User: The target is an archaeal PqqD family protein: MCDLMNLIELENHPLARAVPLKMPVEFYVDGEIGPHPSLPEVTGKIVTIVIEKKFNKFERVLAKIFRAPPHLKRVLDHKNSLLWELIDGDRDFLSICRYMDQTYNEDVAPVGQRVAMGLKTFERLRLIRIYYREEE

The starting nanobody, numbered sequentially: QVQLQESGGGLVQAGGSLRLSCAASGSISSDDSMGWYRQAPGKQREFVAISFDGYIWYAGSVKGRFTISRDNAKNTVYLQMNSLEPEDTAVYYCNVLTETDSYWGQGTQVTVSA

Model: Every structure and outcome here comes from computational prediction, not from an assay.

User: The first step edits the binder's CDR2 with F52L and D53Q. F52 rests on target M117 and K120, and D53 forms a salt bridge with target R124. What is the consequence for binding?

Model: Reduced binding is predicted, so the start remains the running best. No reliable pose emerges. Glutamine lacks the charge for that salt bridge, which may matter, but the edits cannot be separated.

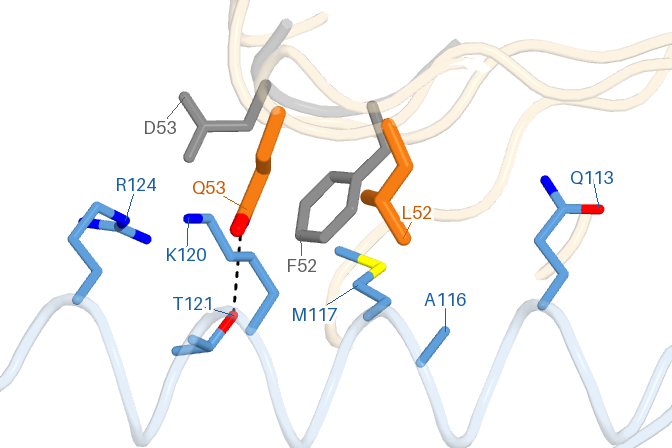
F52L and D53Q near target M117, K120 and R124, with old side chains gray, new ones orange and target residues blue. Throughout, dashed lines are the polar contacts of just the one model drawn; some don't hold up in repeat predictions, and the text doesn't count them.

User: Next come F52M and W57F. F52 touches target M117 and K120, while W57, also in CDR2, covers H13, P14 and A116. Stronger or weaker than the running best?

Model: Weaker, by prediction, with no trustworthy pose. Phenylalanine may be too small to replace tryptophan, though the flexible methionine could also contribute.

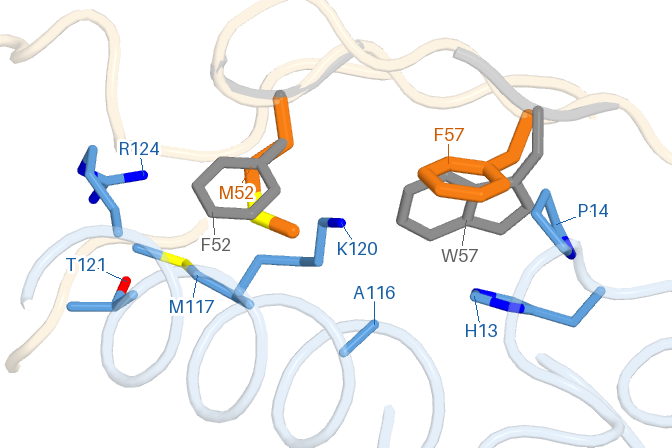
F52M and W57F laid onto the earlier pose, near target H13, P14, A116 and M117.

User: How do D31E and Y55L affect the bound state? D31 in CDR1 grazes target M117 and R124, and Y55 in CDR2 lies against K120.

Model: The modelled bound state is greatly stabilised, making this the running best. The pose shifts: E31 reaches target R124, L55 meets P14, and binder F52 trades M117 for H13, Q113 and A116. Binder S33 loses its hydrogen bond to Q113. Glutamate's extra reach and leucine's nonpolar fit against proline may both help.

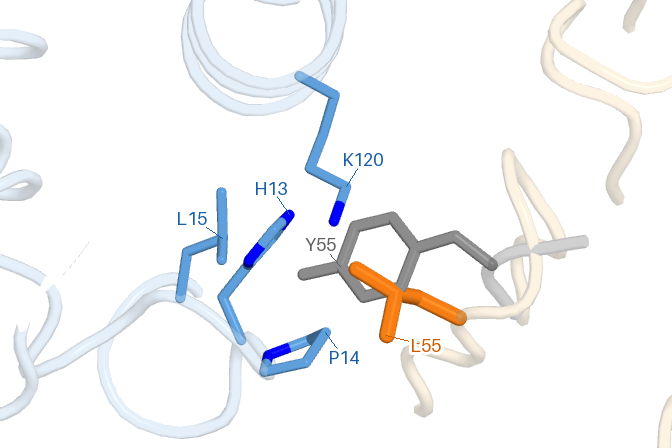
Y55L near target H13, P14, L15 and K120.

User: What do I50A and D53L, both in CDR2, do to binding? I50 contacts target Q113, while D53 touches K120 and pairs with R124.

Model: Predicted binding falls, and both are dropped. In a shifted pose, A50 hardly reaches Q113, L53 has a backbone hydrogen bond to R124 in place of the salt bridge, and binder E31 leaves R124. Removing an acid beside these basic residues is a plausible cost.

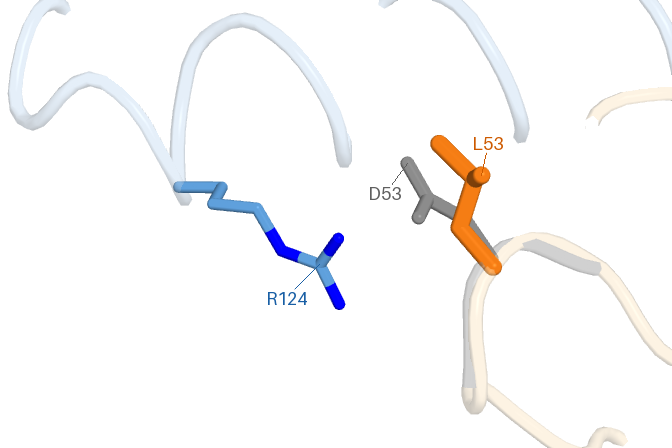
D53L near target R124, with the old binder laid onto the new pose.

User: In CDR3, T98 makes a backbone hydrogen bond with target R114, which S102 only brushes. Is the T98I, S102G variant stronger or weaker?

Model: It is predicted to be weaker and is set aside. I98 has no lasting contact, G102 stays marginal, and binder E99 also loses its backbone bond to R114. Either edit may disturb the loop shape that presents the backbone.

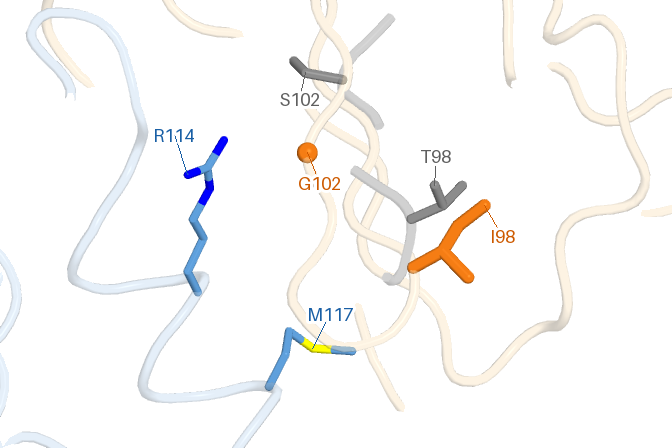
T98I and S102G near target R114 and M117.

User: What is the impact of L55G and W57Y on the bound state? L55 sits on target P14. W57 now spans E9, L10, N12, H13 and P14, and hydrogen-bonds to the E9 backbone.

Model: The computed bound state is strongly destabilised, without a dependable pose. Glycine removes the side chain covering P14, and tyrosine probably cannot reproduce the indole's breadth and bonding geometry.

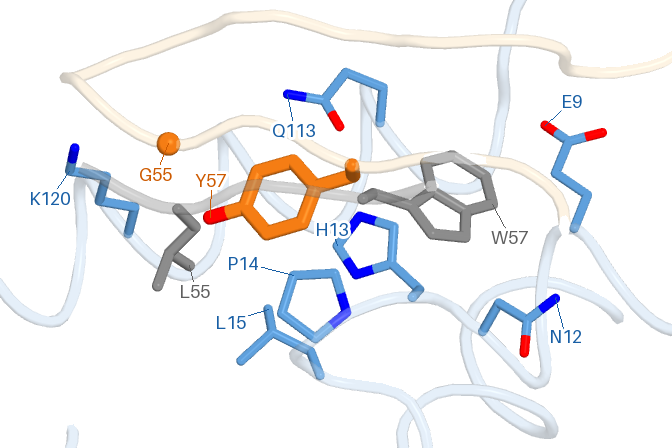
L55G and W57Y near target E9, H13 and P14.

User: E31 lies against target R124, and L55 against P14. What follows for binding from E31P and L55F?

Model: Sharply reduced binding is predicted, and the placement is uncertain. Proline may distort CDR1, or a rigid aromatic ring may fit the P14 loop poorly.

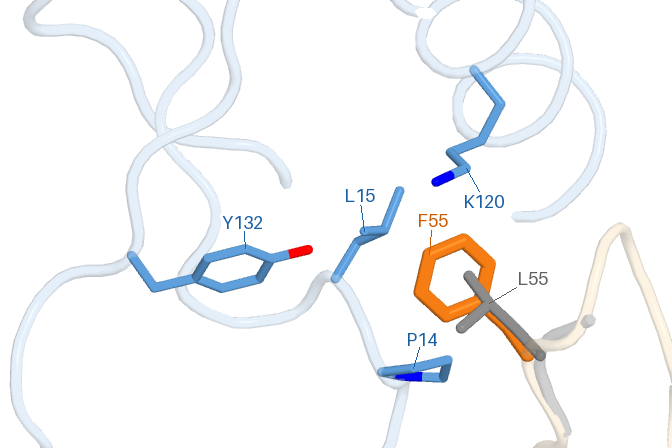
L55F laid onto the earlier pose, near target P14, L15 and K120.

User: I50 touches target Q113, and the T98 backbone bonds to R114. Do I50F and T98H give a stronger or weaker binder?

Model: A much weaker one in the prediction, with no credible pose. Both add rings beside adjacent residues of a target helix, so crowding is possible.

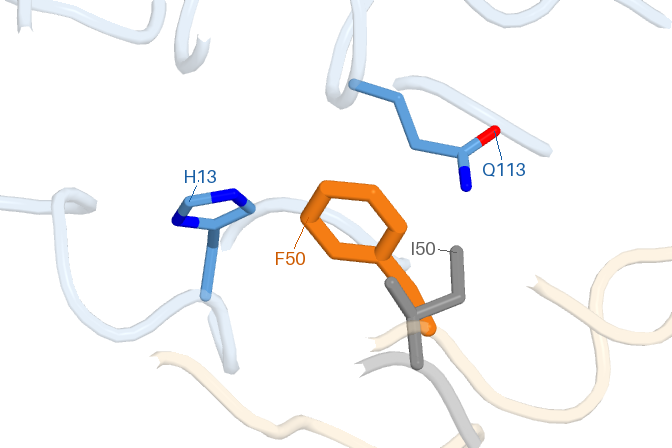
I50F near target H13 and Q113.

User: How does the bound state respond to L55E and T98G? The old residues meet target P14 and R114, respectively.

Model: It is predicted to be heavily destabilised, and no pose is well supported. Glutamate brings charge to a nonpolar contact, while glycine may loosen CDR3. The running best still carries just D31E and Y55L.

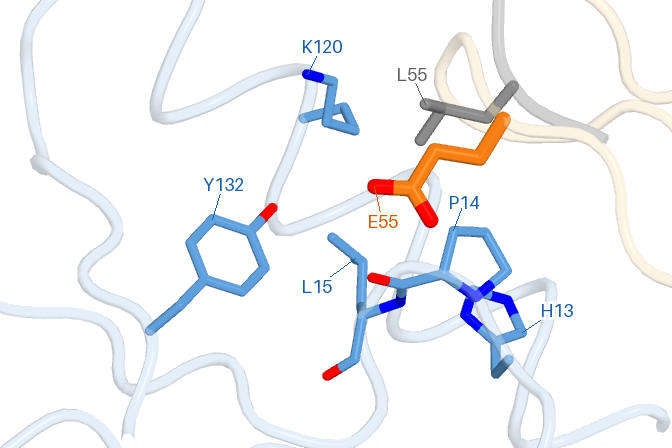
L55E laid onto the earlier pose, near target P14, L15 and K120.

User: Now S30L, I50D and I56E. S30 in CDR1 has no stable contact, I50 leans on target Q113, and I56 in CDR2 skims P14. What happens to binding?

Model: Enhanced binding is predicted, and all three carry forward. L30 still has no steady partner, and D50 and E56 only graze Q113 and P14, so their own contacts do not explain the gain. Elsewhere, binder E31 forms a salt bridge with R124, Y37 hydrogen-bonds to Q113, and F52 returns to M117. The benefit may be indirect.

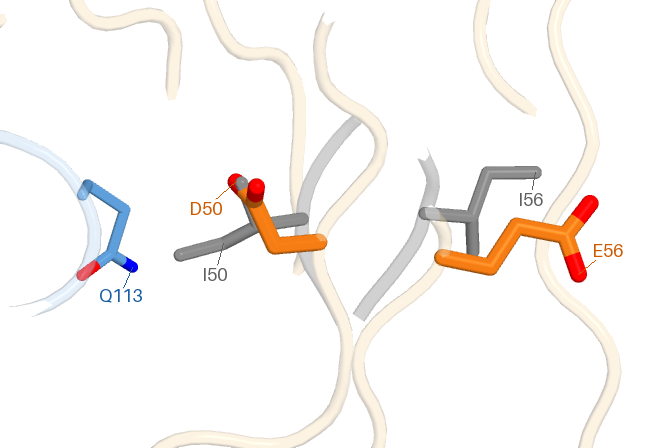
I50D and I56E near target Q113.

User: F52 now covers target A116, M117 and K120. D53 forms a salt bridge with K120 but sits near the like-charged E123. Is the F52T, D53L variant stronger or weaker?

Model: Far weaker, as modelled, so neither is kept. T52 scarcely reaches M117, and L53 touches K120 without the charge pairing. Threonine seems too short for this helical surface, and relieving repulsion from E123 apparently cannot offset the losses.

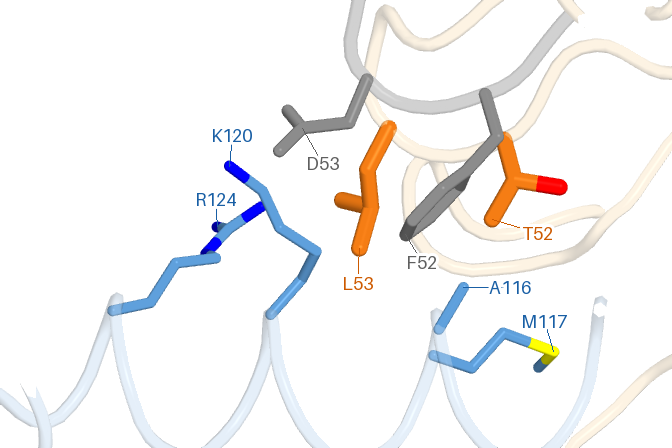
F52T and D53L near target A116, M117, K120 and R124.

User: What do D50I, L55Y and W57F do to the bound state? D50 brushes target Q113, and L55 covers P14 and L15. W57 touches E9, L10, N12 to P14, G112 and Q113.

Model: They greatly destabilise it in the prediction, leaving the pose unresolved. Two edits restore starting residues, and phenylalanine lacks the ring NH that could bond to the E9 backbone. Any of them may contribute.

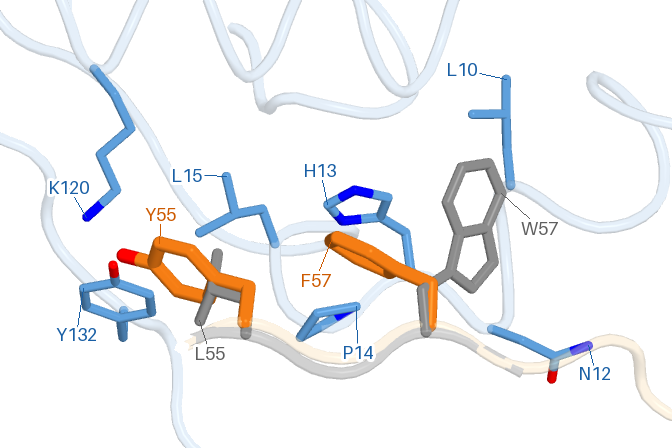
L55Y and W57F laid onto the earlier pose, near target L10, H13, P14 and L15.

User: D53 pairs with target K120, L55 lies on P14 and L15, and Y58 in CDR2 lightly touches E9 and N12. How does binding change with D53G, L55Q and Y58L?

Model: Predicted binding drops steeply, with no convincing pose. Losing the acid and making position 55 polar are likely costs, while the role of Y58L is unclear.

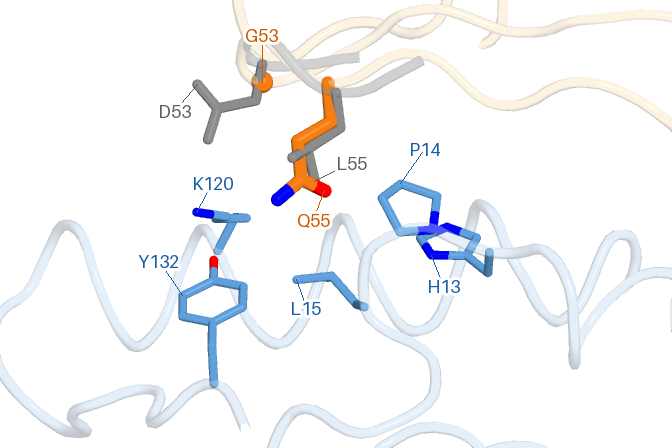
D53G and L55Q laid onto the earlier pose, near target P14, L15 and K120.

User: E31 forms a salt bridge with target R124, and F52 covers A116, M117 and K120. Stronger or weaker with E31L and F52L?

Model: Stronger, by prediction, and this becomes the running best. L31 lies across K120, T121 and R124, L52 keeps phenylalanine's partners, and binder L97 gains M117. The hydrocarbon stems of lysine and arginine plausibly suit leucine. F52L also appears in the weaker variant with D53Q, so its effect probably depends on context or is masked by the accompanying edit.

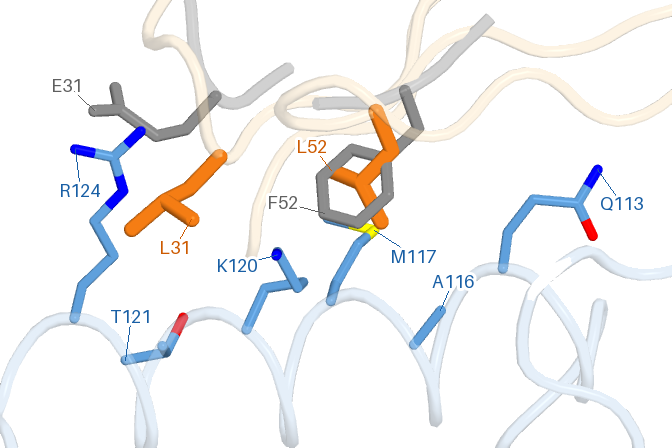
E31L and F52L near target A116, M117, K120, T121 and R124.

User: What is the impact of L31S, D50R and L52F on the bound state? L31 touches target K120, T121 and R124, D50 grazes Q113, and L52 meets A116, M117 and K120.

Model: The modelled complex is strongly destabilised, and the edits are discarded. S31 has no steady contact, and F52 swaps A116 for Q113. R50 touches Q113 and gains a salt bridge with target E9, but binder Y37 loses its Q113 hydrogen bond. The new ion pair seemingly cannot repay the lost packing and rearrangement.

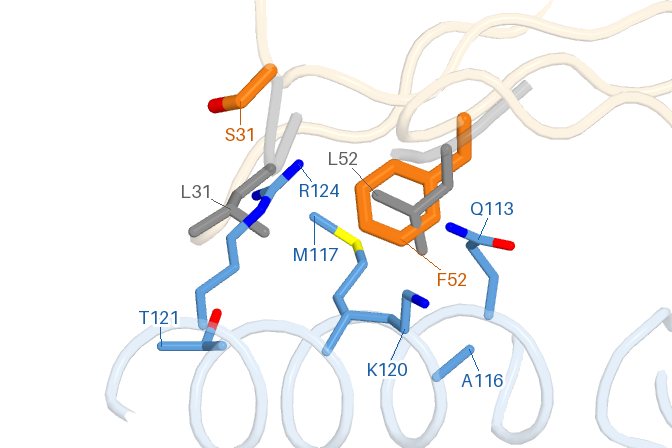
L31S and L52F near target Q113, M117, K120, T121 and R124.

User: S33 in CDR1 contacts target M117. In CDR3, D101 skims R114 and S102 has no regular partner. What do S33A, D101T and S102T mean for binding?

Model: Reduced binding is predicted, so the running best stands. A33 loses M117, both threonines only brush R114, and binder F47 and L52 lose target E9 and K120, respectively. Serine may help seat the binder, although removing an acid near R114 could also matter.

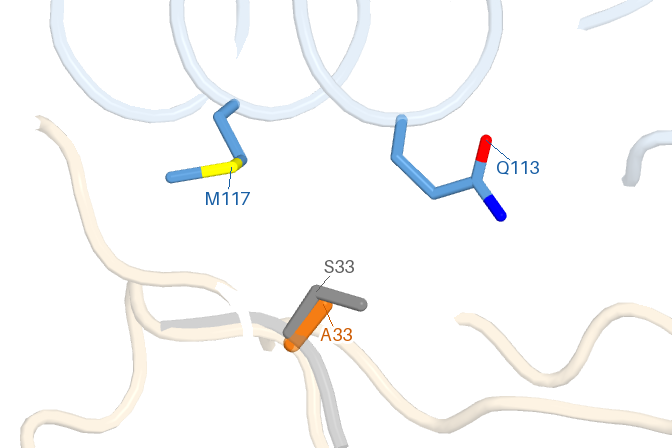
S33A near target Q113 and M117.

User: Which design is best overall, and what does this target want?

Model: The best carries S30L, D31L, I50D, F52L, Y55L and I56E. It has a confidently modelled interface and is predicted to bind far better than the start.

Its sequence is: QVQLQESGGGLVQAGGSLRLSCAASGSISLLDSMGWYRQAPGKQREFVADSLDGLEWYAGSVKGRFTISRDNAKNTVYLQMNSLEPEDTAVYYCNVLTETDSYWGQGTQVTVSA

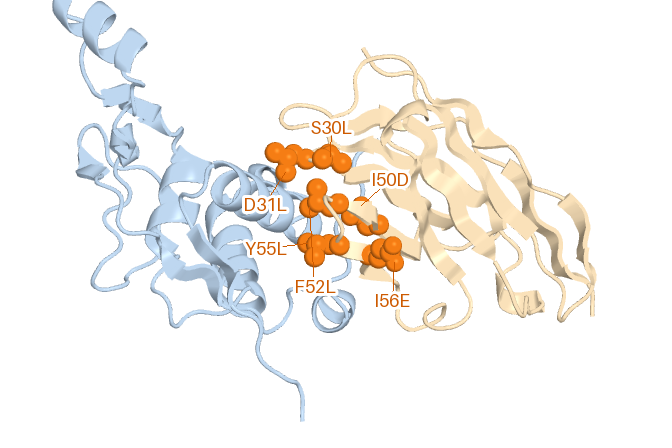
The final complex, with the target pale blue, the binder pale orange and side chains that differ from the start as orange spheres.

Because every step combines edits, individual preferences are inferences. The predictions favor leucines at binder positions 31 and 52, against the target helix from A116 to R124, with an acid at 53 pairing with K120 and R124. They favor leucine at 55 on target P14 and L15, and tryptophan at 57, bonding to the E9 backbone and reaching across to Q113.

In CDR3, they favor keeping L97 against target P110, Q113, R114 and M117, with the T98 and E99 backbones bonded to R114. Binder S33 supports the interface at M117, Y37 at Q113, and F47 and G60 at E9.

Substitutions to avoid, judging by the weaker predictions, are uncharged residues at 53, smaller rings at 57, and aromatic, polar or glycine replacements at 55. The same caution applies to serine or proline at 31, threonine at 52, bulky residues at 50, and replacing T98.